# Antibody replacements against an RlpA-like protein

The target is an RlpA-like protein double-psi beta-barrel domain-containing protein from Agaricomycetes.

Target sequence: MHLLTTLISLSFAYGMTSASLVGDATFFNPALGACGQVNGDNDLIVALSLDQFGTGSNCGRSIVANFQGASVVATVVDKCVGCASSDIDLSPAAFSQLASTDLGRIHGVSWDFI

Starting antibody Fv, numbered sequentially along each chain: VH: QVQLQESGPGLVKPSETLSLTCTVSGFSLSGATYHWVRQAPGKGLEWLGVILSDGFALYNTPFTSRLTISVDTSKNQFSLKLSSVTAADTAVYYCARESRDGDMHWGQGTLVTVSS VL: EIVLTQSPDFQSVTPKEKVTITCRASQSVNSVLHWYQQKPDQSPKLLIKHASELVSGIPSRFSGSGSGTDFTLTINSLEAEDAATYYCQQGFQLPFTFGQGTKLEIK

In silico complex, binder last:
Amino acid sequence: MHLLTTLISLSFAYGMTSASLVGDATFFNPALGACGQVNGDNDLIVALSLDQFGTGSNCGRSIVANFQGASVVATVVDKCVGCASSDIDLSPAAFSQLASTDLGRIHGVSWDFI
Amino acid sequence: QVQLQESGPGLVKPSETLSLTCTVSGFSLSGATYHWVRQAPGKGLEWLGVILSDGFALYNTPFTSRLTISVDTSKNQFSLKLSSVTAADTAVYYCARESRDGDMHWGQGTLVTVSS
Amino acid sequence: EIVLTQSPDFQSVTPKEKVTITCRASQSVNSVLHWYQQKPDQSPKLLIKHASELVSGIPSRFSGSGSGTDFTLTINSLEAEDAATYYCQQGFQLPFTFGQGTKLEIK
């Protein structure tokens, strides 16, 4: 009875123009960000590239990032000037859900807005 | 140490643009955030806006249509322009530097009077 | 915007006495609450950052406490040079805001 609802939901989820992005992940120590809020190392947050941040339209949105079977949900709070278009810069807490902070930078992180 | 100095005209006519510059010495502009704060005579402190180390500016809501904060890294300076001023904009204007550790260094302040 | 309400607005105090100034935020600012001292014709001077961290060079008679919405600045043995106006400031969320100030005078 929910097949029509499922098709509508699938069309909504799969028919969108956006697709998962793949890039590097790094981490940083948060402070006052471009979204106008102070965050700390233990918050689950992300800074996006200039391309993805835009003028702040994505502030407060969540992303999900995946790496080698691990995943994390993080809130957009800042922009990352040194990031390539599909790279993300995570809080230490968010990064550590994907990999050890000793790595500094990991490659092939898949992520998307939720 | 870190020194901040505001400069600009002390008298501005109504409807004109108030323009101030903050010169920073002892540190490069990188790695910190820079604020403008004002204080009307006999009143409390009012935060106006901030410019992040990458040049991204954020403004207090009442000022978003009138206020521009910018940075000139070659001169180690950041600036404030406030358009369409009225007597209500008469205040001492302070620039300030916030380090990543949360330390704050303030300029001496400069009085700007808006009068015809 | 987050409103900070200080108490008292004014206090006249004898040297060597303990002074307590409170700051109440209209919503939580976690621990991102700072205390400033301002003397006449001078710029504000940061005393306490992040609710309780004493800034280097500030006398140890100054201390801060609190988190969330209720914060206190304490001067444990008032000196004559402490006559000033004191402000709390939240730096948690833009727009940054200041309390209305507490003027402290020496008897």
């Amino acid at each position: 009875m929910h097949l029509l609802t499922t098709l509508i939901s699938l069309s909504f989820a799969y028919g969108m123009t956006s697709a998962s992005l793949v890039g590097d992940a790094t981490f940083f120590n948060p402070a006052l960000g471009a979204c106008g809020q102070v965050n700390g190392d233990n918050d689950l947050i992300v800074a996006l590239s200039l391309d993805q941040f835009g003028t702040g339209s994505n502030c407060g949105r969540s992303i999900v990032a995946n790496f080698q079977g691990a995943s994390v949900v993080a809130t957009v709070v800042d922009k990352c000037v040194g990031c390539a278009s599909s790279d993300i810069d995570l809080s230490p807490a968010a990064f550590s859900q994907l990999a050890s902070t000793d790595l500094g930078r990991i490659h092939g992180v898949s992520w998307d807005f939720i | 140490q870190v020194q901040l100095q505001e400069s600009g005209p002390g008298l501005v006519k109504p409807s004109e643009t108030l323009s101030l510059t903050c010169t920073v010495s002892g540190f490069s502009l990188s790695g910190a955030t820079y604020h403008w704060v004002r204080q009307a005579p006999g009143k409390g402190l009012e935060w106006l806006g901030v410019i992040l180390s990458d040049g991204f500016a954020l403004y207090n809501t009442p000022f978003t249509s009138r206020l521009t904060i910018s940075v000139d890294t070659s001169k180690n300076q950041f600036s404030l322009k406030l358009s369409s001023v009225t007597a209500a904009d008469t205040a001492v204007y302070y620039c300030a530097r916030e380090s990543r550790d949360g330390d704050m260094h303030w300029g001496q302040g400069t009085l700007v009077t808006v009068s015809s | 915007e987050i409103v900070l309400t200080q108490s008292p607005d004014f206090q006249s105090v004898t040297p060597k006495e303990k002074v307590t100034i409170t700051c109440r935020a209209s919503q939580s600012v976690n621990s991102v609450l700072h205390w400033y001292q301002q003397k006449p014709d001078q710029s504000p001077k940061l005393l306490i950052k992040h609710a309780s961290e004493l800034v280097s060079g500030i006398p140890s008679r100054f201390s801060g406490s609190g988190s969330g919405t209720d914060f206190t600045l304490t001067i444990n043995s008032l000196e004559a040079e402490d006559a000033a106006t004191y402000y709390c400031q939240q730096g948690f969320q833009l727009p940054f805001t200041f309390g209305q100030g507490t003027k402290l005078e020496i008897k």

Every structure and binding outcome here comes from computational prediction rather than measurement.

## Heavy-chain L52Y

Problem: Heavy-chain L52 lies in CDR-H2. Its contacts are unknown because the starting design, our first parent, cannot be placed reliably on the target. If we introduce L52Y, should we expect improvement?

Solution: No, expect a decline. Placement remains uncertain with tyrosine, so no contact explains the result. The parent keeps leucine.

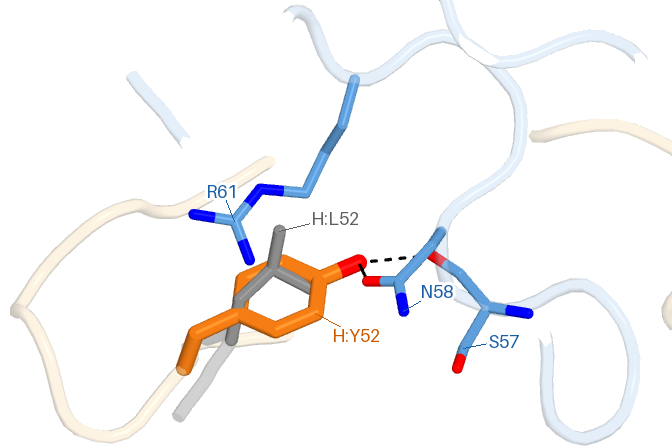
Heavy-chain L52Y near target S57, N58 and R61, with the old binder overlaid on the new pose, the old side chain gray, the new one orange and target residues blue. Dashes in these pictures mark polar contacts in a single prediction; the text goes by what most predictions agree on, which may be fewer bonds.

## Light-chain F92W

Problem: Light-chain F92, in CDR-L3, likewise has no dependable contacts. Is complex formation favoured or disfavoured by F92W?

Solution: Disfavoured, according to the prediction. The variant with the larger ring also lacks a trustworthy orientation, leaving the cause open. Phenylalanine stays.

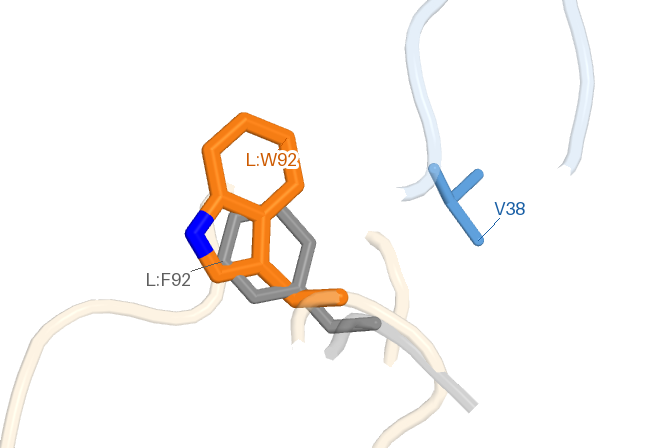
Light-chain F92W beside target V38.

## Heavy-chain G31S/F56W

Problem: Heavy-chain G31 sits in CDR-H1 and F56 in CDR-H2, neither with established partners. Is the G31S/F56W variant a stronger predicted binder than the parent, or a weaker one?

Solution: A stronger predicted binder, and it becomes the parent. Heavy-chain W56 hydrogen-bonds to the backbone of target A34 and rests against target A34, F53, T55 and K79, while heavy-chain S31 makes no consistent contact. Tryptophan's broad ring and NH donor offer a plausible explanation, but the paired replacements cannot be credited separately.

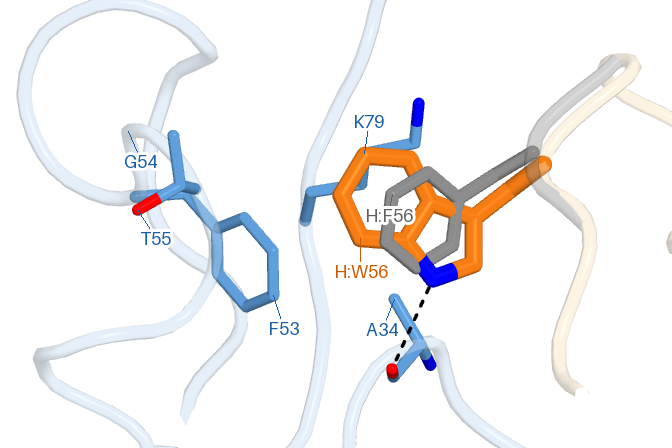
Heavy-chain F56W among target A34, F53, G54, T55 and K79.

## Heavy-chain V50L

Problem: Heavy-chain V50, in CDR-H2, only grazes L32 in a target loop. What happens to binding if we go with V50L?

Solution: Predicted binding gets much weaker. The antibody no longer has a reliable placement, so contacts cannot say why. Leucine's different branching may fit poorly here, although the chemical change is small. The parent keeps valine.

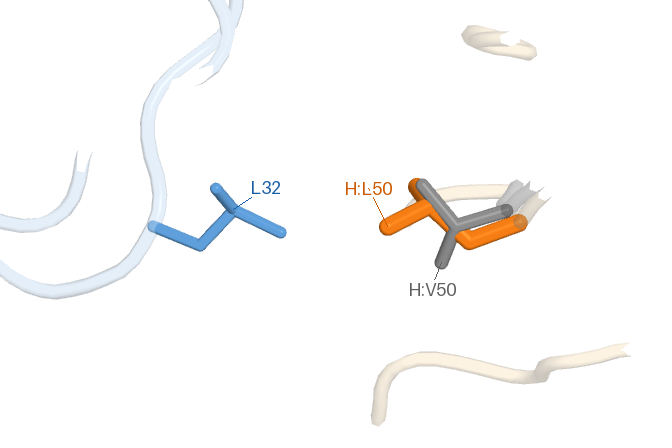
Heavy-chain V50L beside target L32.

## Light-chain L94V

Problem: Light-chain L94, in CDR-L3, lies against G36 in a target strand, and their backbones share a hydrogen bond. Suppose we introduce L94V: what happens to binding?

Solution: Predicted binding increases greatly, and L94V is carried forward. Valine keeps both interactions with target G36. Elsewhere, heavy-chain R100 in CDR-H3 gains a hydrogen bond to the backbone of target N29, while heavy-chain L58 loses contact with target A34. The local contacts do not explain the gain, though the shorter, beta-branched side chain may let the antibody settle differently.

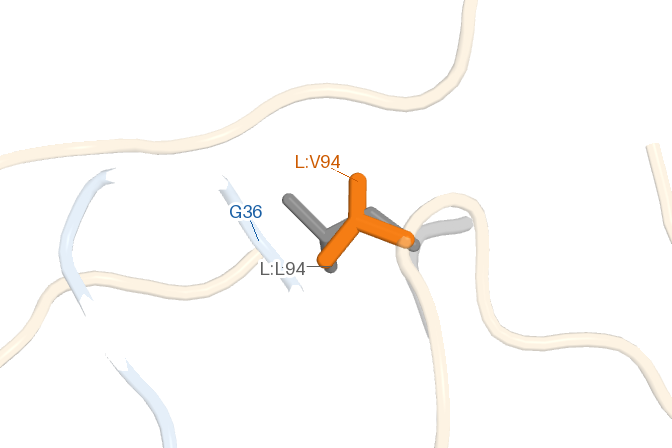
Light-chain L94V beside target G36.

## Heavy-chain L52G/light-chain F92V

Problem: Heavy-chain L52 now rests on target L32. Light-chain F92 lies against target Q37 and forms a backbone-to-backbone hydrogen bond with target V38. Does binding get worse or better with L52G/F92V?

Solution: Much worse, the prediction says, and the parent stands. The variant's position on the target becomes uncertain. Both replacements remove hydrophobic surface, and glycine adds flexibility, so either could be responsible.

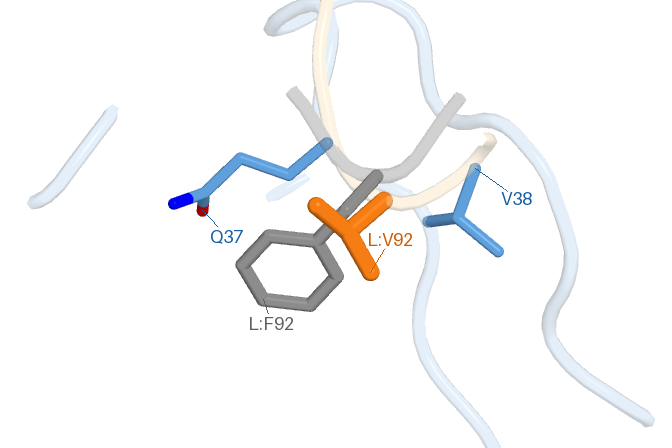
Light-chain F92V beside target Q37 and V38.

## Heavy-chain W56I

Problem: Heavy-chain W56 touches target A34, F53, T55 and K79 and hydrogen-bonds to the A34 backbone. If we introduce W56I, should we expect improvement?

Solution: No, expect a steep decline. Isoleucine still reaches target A34 and K79 but loses F53, T55 and the hydrogen bond. The salt bridge from heavy-chain D54 to target K79 also disappears. A small aliphatic side chain apparently cannot span this patch, and it has no donor to offer. Tryptophan stays.

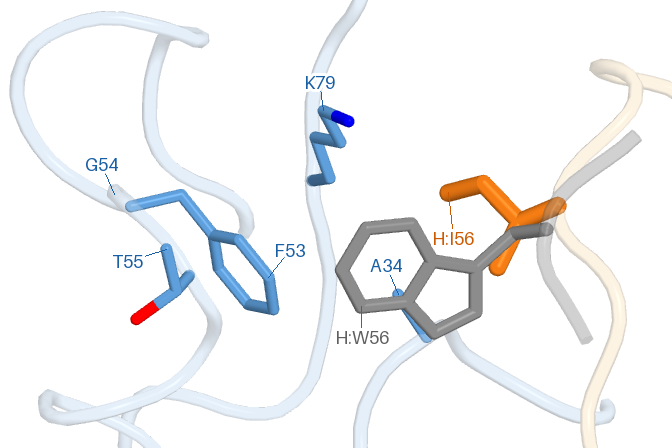
Heavy-chain W56I among target A34, F53, G54, T55 and K79.

## Heavy-chain W56F/light-chain F92Y

Problem: Heavy-chain W56 covers that same patch, while light-chain F92 meets target Q37 and V38. Is complex formation favoured or disfavoured by W56F/F92Y?

Solution: It is predicted to be disfavoured, and neither replacement is kept. Light-chain Y92 preserves the old contacts, whereas heavy-chain F56 touches only target A34 and K79, without the hydrogen bond. This points toward the smaller ring and its missing NH, though an effect of the tyrosine cannot be excluded.

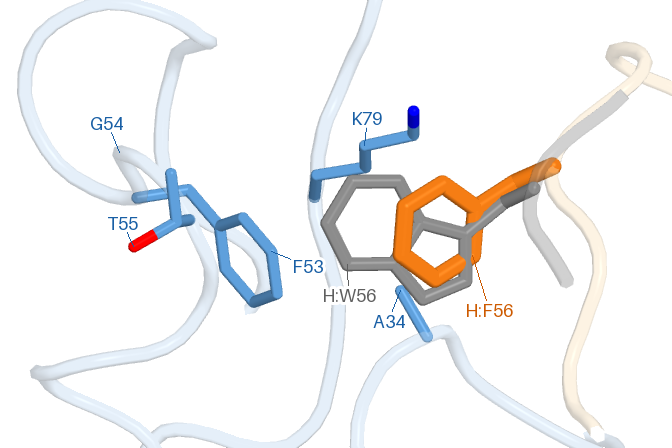
Heavy-chain W56F among target A34, F53, G54, T55 and K79.

## Light-chain N30R

Problem: Light-chain N30, in CDR-L1, has no lasting contact with the target. Which better describes the N30R variant: a stronger predicted binder than the parent, or a weaker one?

Solution: A stronger predicted binder, and N30R joins the parent. Arginine forms a salt bridge with D43 in a target loop. Its length and positive charge probably let it engage a carboxylate that the short, neutral asparagine leaves unused.

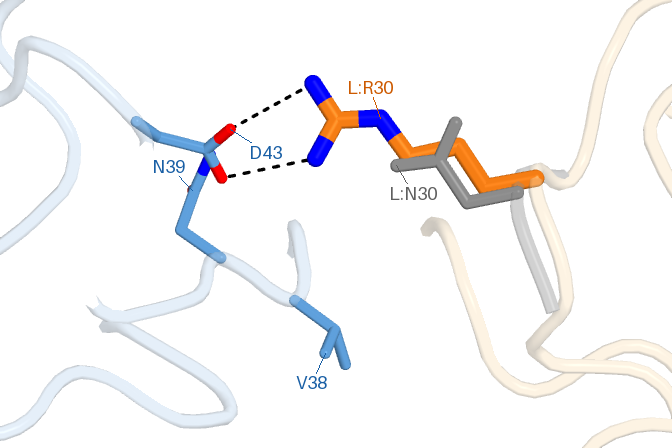
Light-chain N30R near target V38, N39 and D43.

## Heavy-chain L52Q/light-chain F92K

Problem: Heavy-chain L52 contacts target L32, and light-chain F92 contacts target Q37 and V38. What happens to binding if we go with L52Q/F92K?

Solution: Computed binding gets far weaker, so the parent is retained. Heavy-chain Q52 hydrogen-bonds to target K79 but leaves L32. Light-chain K92 keeps the backbone pairing with target V38 and adds a hydrogen bond to that backbone, but no longer lies against Q37. The new polar bonds seem a poor exchange for the lost packing, although each replacement's share is unknown.

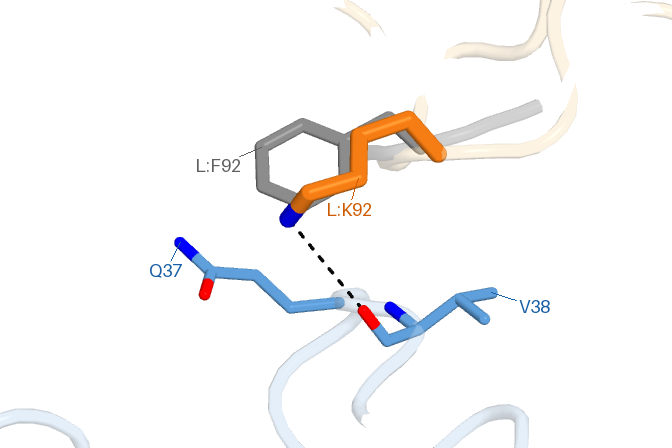
Light-chain F92K beside target Q37 and V38.

## Heavy-chain D54E

Problem: Heavy-chain D54, in CDR-H2, forms a salt bridge with K79 in a target loop. Suppose we introduce D54E: what happens to binding?

Solution: Predicted binding stays about the same, and aspartate remains. The longer glutamate rests against target K79 and V81 without forming the salt bridge. The added surface contact may offset the lost ion pair.

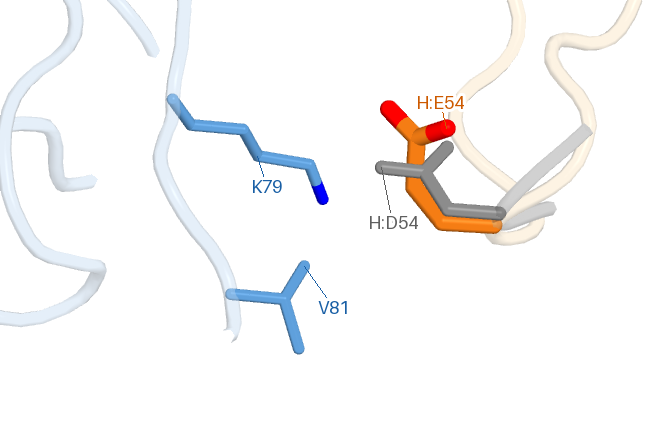
Heavy-chain D54E beside target K79 and V81.

## Heavy-chain W56M

Problem: Heavy-chain W56 bonds to the target A34 backbone and spreads across A34, F53, T55 and K79. Does binding get worse or better with W56M?

Solution: It is expected to get far worse, so tryptophan is kept. Methionine retains only the contacts with target A34 and K79, without the hydrogen bond. A long, flexible hydrophobic chain seems unable to stand in for the flat indole and its donor.

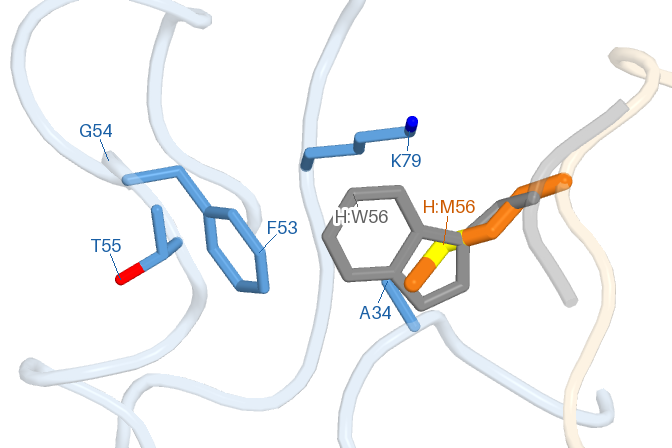
Heavy-chain W56M among target A34, F53, G54, T55 and K79.

## Light-chain G91L

Problem: Light-chain G91, in CDR-L3, just brushes target V38. If we introduce G91L, should we expect improvement?

Solution: No, expect no meaningful change. Leucine's contact with target V38 is equally marginal, suggesting that the extra bulk is tolerated but adds little to the interface. The parent keeps glycine.

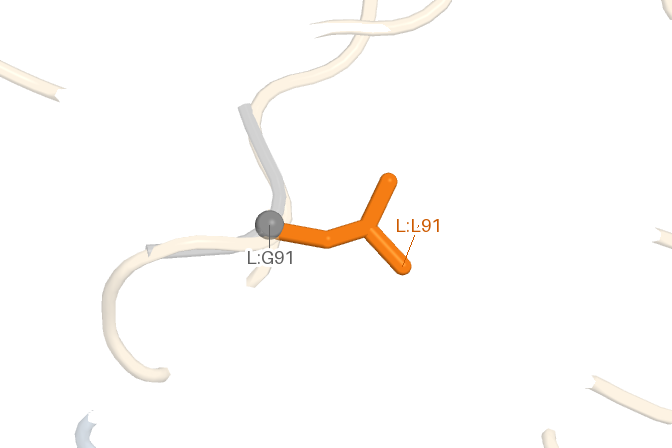
Light-chain G91L, with no target residue near enough to be drawn.

## Heavy-chain D54N/light-chain R30E

Problem: Heavy-chain D54 forms a salt bridge with target K79, as light-chain R30 does with target D43. Is complex formation favoured or disfavoured by D54N/R30E?

Solution: Strongly disfavoured in the prediction, and the variant is dropped. Its placement is too uncertain to assign contacts. Asparagine removes the charge facing target K79, and glutamate could repel target D43, so either or both may contribute.

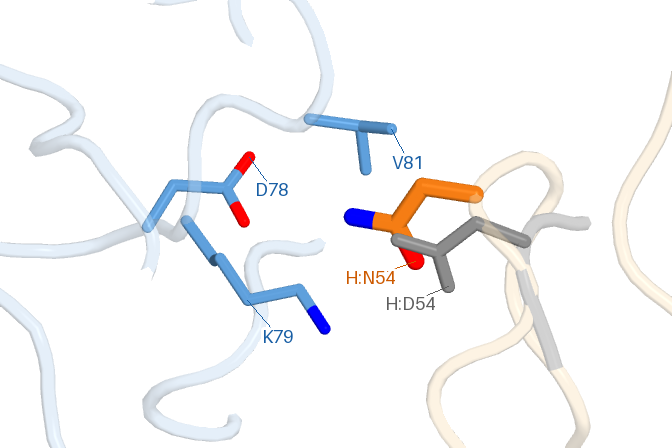
Heavy-chain D54N near target D78, K79 and V81.

## Heavy-chain D54S

Problem: Heavy-chain D54 pairs its charge with target K79. Is the D54S variant a stronger predicted binder than the parent, or a weaker one?

Solution: A weaker predicted binder, so aspartate stays. Serine only skims target K79. Being short and neutral, it probably gives up the salt bridge without the compensating contact that glutamate provides.

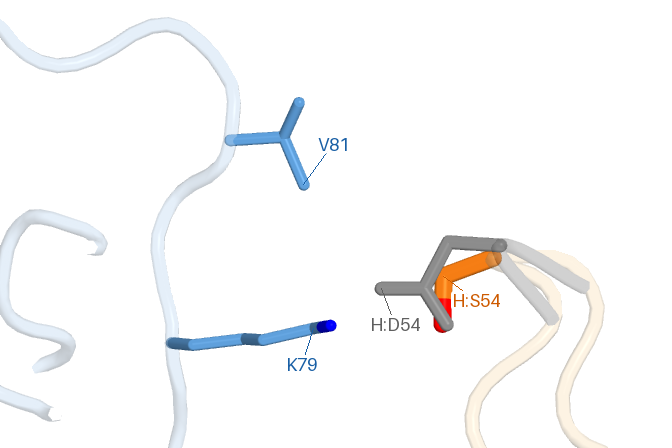
Heavy-chain D54S beside target K79 and V81.

## Heavy-chain V50F

Problem: Heavy-chain V50 makes only glancing contact with target L32. What happens to binding if we go with V50F?

Solution: Predicted binding is roughly unchanged, and valine is retained. Phenylalanine presses against target L32 and light-chain V32 gains contact with target V38, but heavy-chain L52 loses its hold on target L32. These changes may cancel. Since this large ring is tolerated, size alone cannot explain the V50L result.

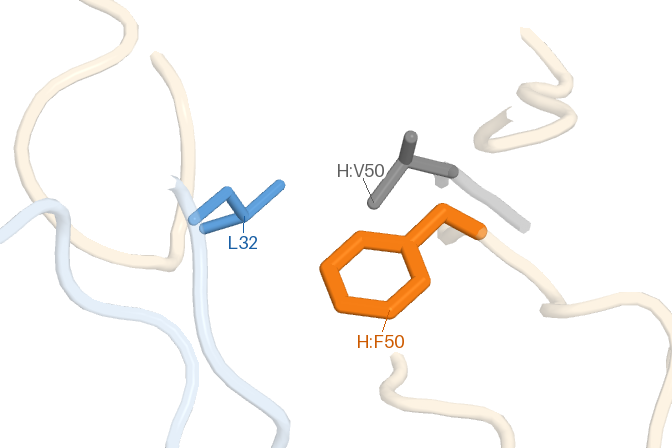
Heavy-chain V50F beside target L32.

## Heavy-chain L52F/light-chain Q93R

Problem: Heavy-chain L52 rests on target L32, while light-chain Q93, in CDR-L3, lightly touches target G36 and Q37. Suppose we introduce L52F/Q93R: what happens to binding?

Solution: Predicted binding increases, and both replacements are kept. Heavy-chain F52 covers target L32 and G33, light-chain R93 hydrogen-bonds to target Q37, and light-chain V32 gains contact with target V38. Broader nonpolar coverage and a longer hydrogen-bond donor could both help, but neither replacement is tested alone.

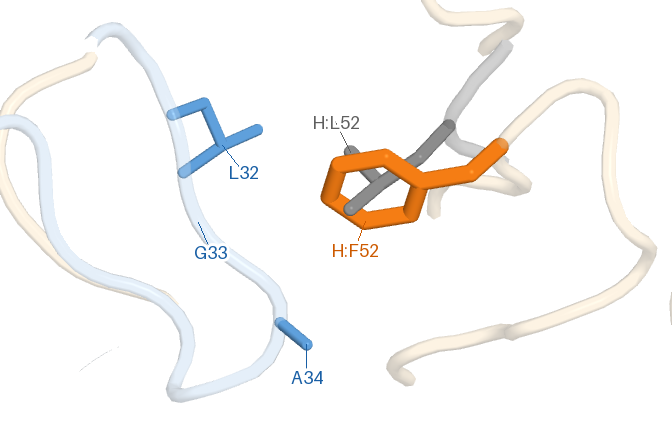
Heavy-chain L52F near target L32, G33 and A34.

## The resulting design

The best design overall carries heavy-chain G31S/L52F/F56W and light-chain N30R/Q93R/L94V. It is predicted to bind far better than the start, with a confidently modelled interface.

Final sequence: VH: QVQLQESGPGLVKPSETLSLTCTVSGFSLSSATYHWVRQAPGKGLEWLGVIFSDGWALYNTPFTSRLTISVDTSKNQFSLKLSSVTAADTAVYYCARESRDGDMHWGQGTLVTVSS VL: EIVLTQSPDFQSVTPKEKVTITCRASQSVRSVLHWYQQKPDQSPKLLIKHASELVSGIPSRFSGSGSGTDFTLTINSLEAEDAATYYCQQGFRVPFTFGQGTKLEIK

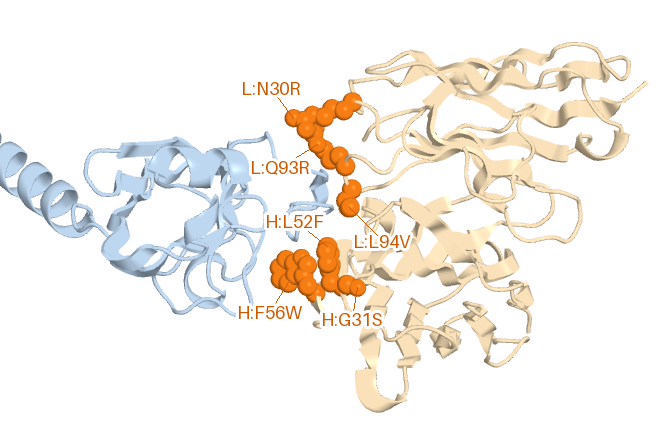
The whole final complex, with the target pale blue, the binder pale orange and side chains that differ from the start as orange spheres.

## What this target wants from a binder

In CDR-H2, the predictions favour tryptophan at heavy-chain position 56, spanning target A34, F53, T55 and K79 and donating a hydrogen bond to the A34 backbone. They favour an acidic side chain at heavy-chain 54, facing target K79, with aspartate and glutamate about equal. A hydrophobic residue at heavy-chain 52 appears to suit target L32, though that evidence comes from paired replacements. Light-chain F96 also contacts target L32, and heavy-chain R100 bonds to the target N29 backbone, but neither is varied.

Along the target strand from G36 to V38, the predictions favour backbone hydrogen bonds from CDR-L3, with phenylalanine at light-chain 92 and the compact valine at 94. Arginine at light-chain 93 may help through target Q37. Arginine at light-chain 30, opposite target D43, is favoured on its own.

The predictions argue against smaller side chains at heavy-chain 56, serine at heavy-chain 54 and leucine at heavy-chain 50. They also discourage disrupting both salt bridges together, or making heavy-chain 52 and light-chain 92 jointly small or polar. Extra bulk is no general remedy: heavy-chain V50F and light-chain G91L bring no predicted gain, and heavy-chain L52Y and light-chain F92W fare worse in the poorly placed starting design.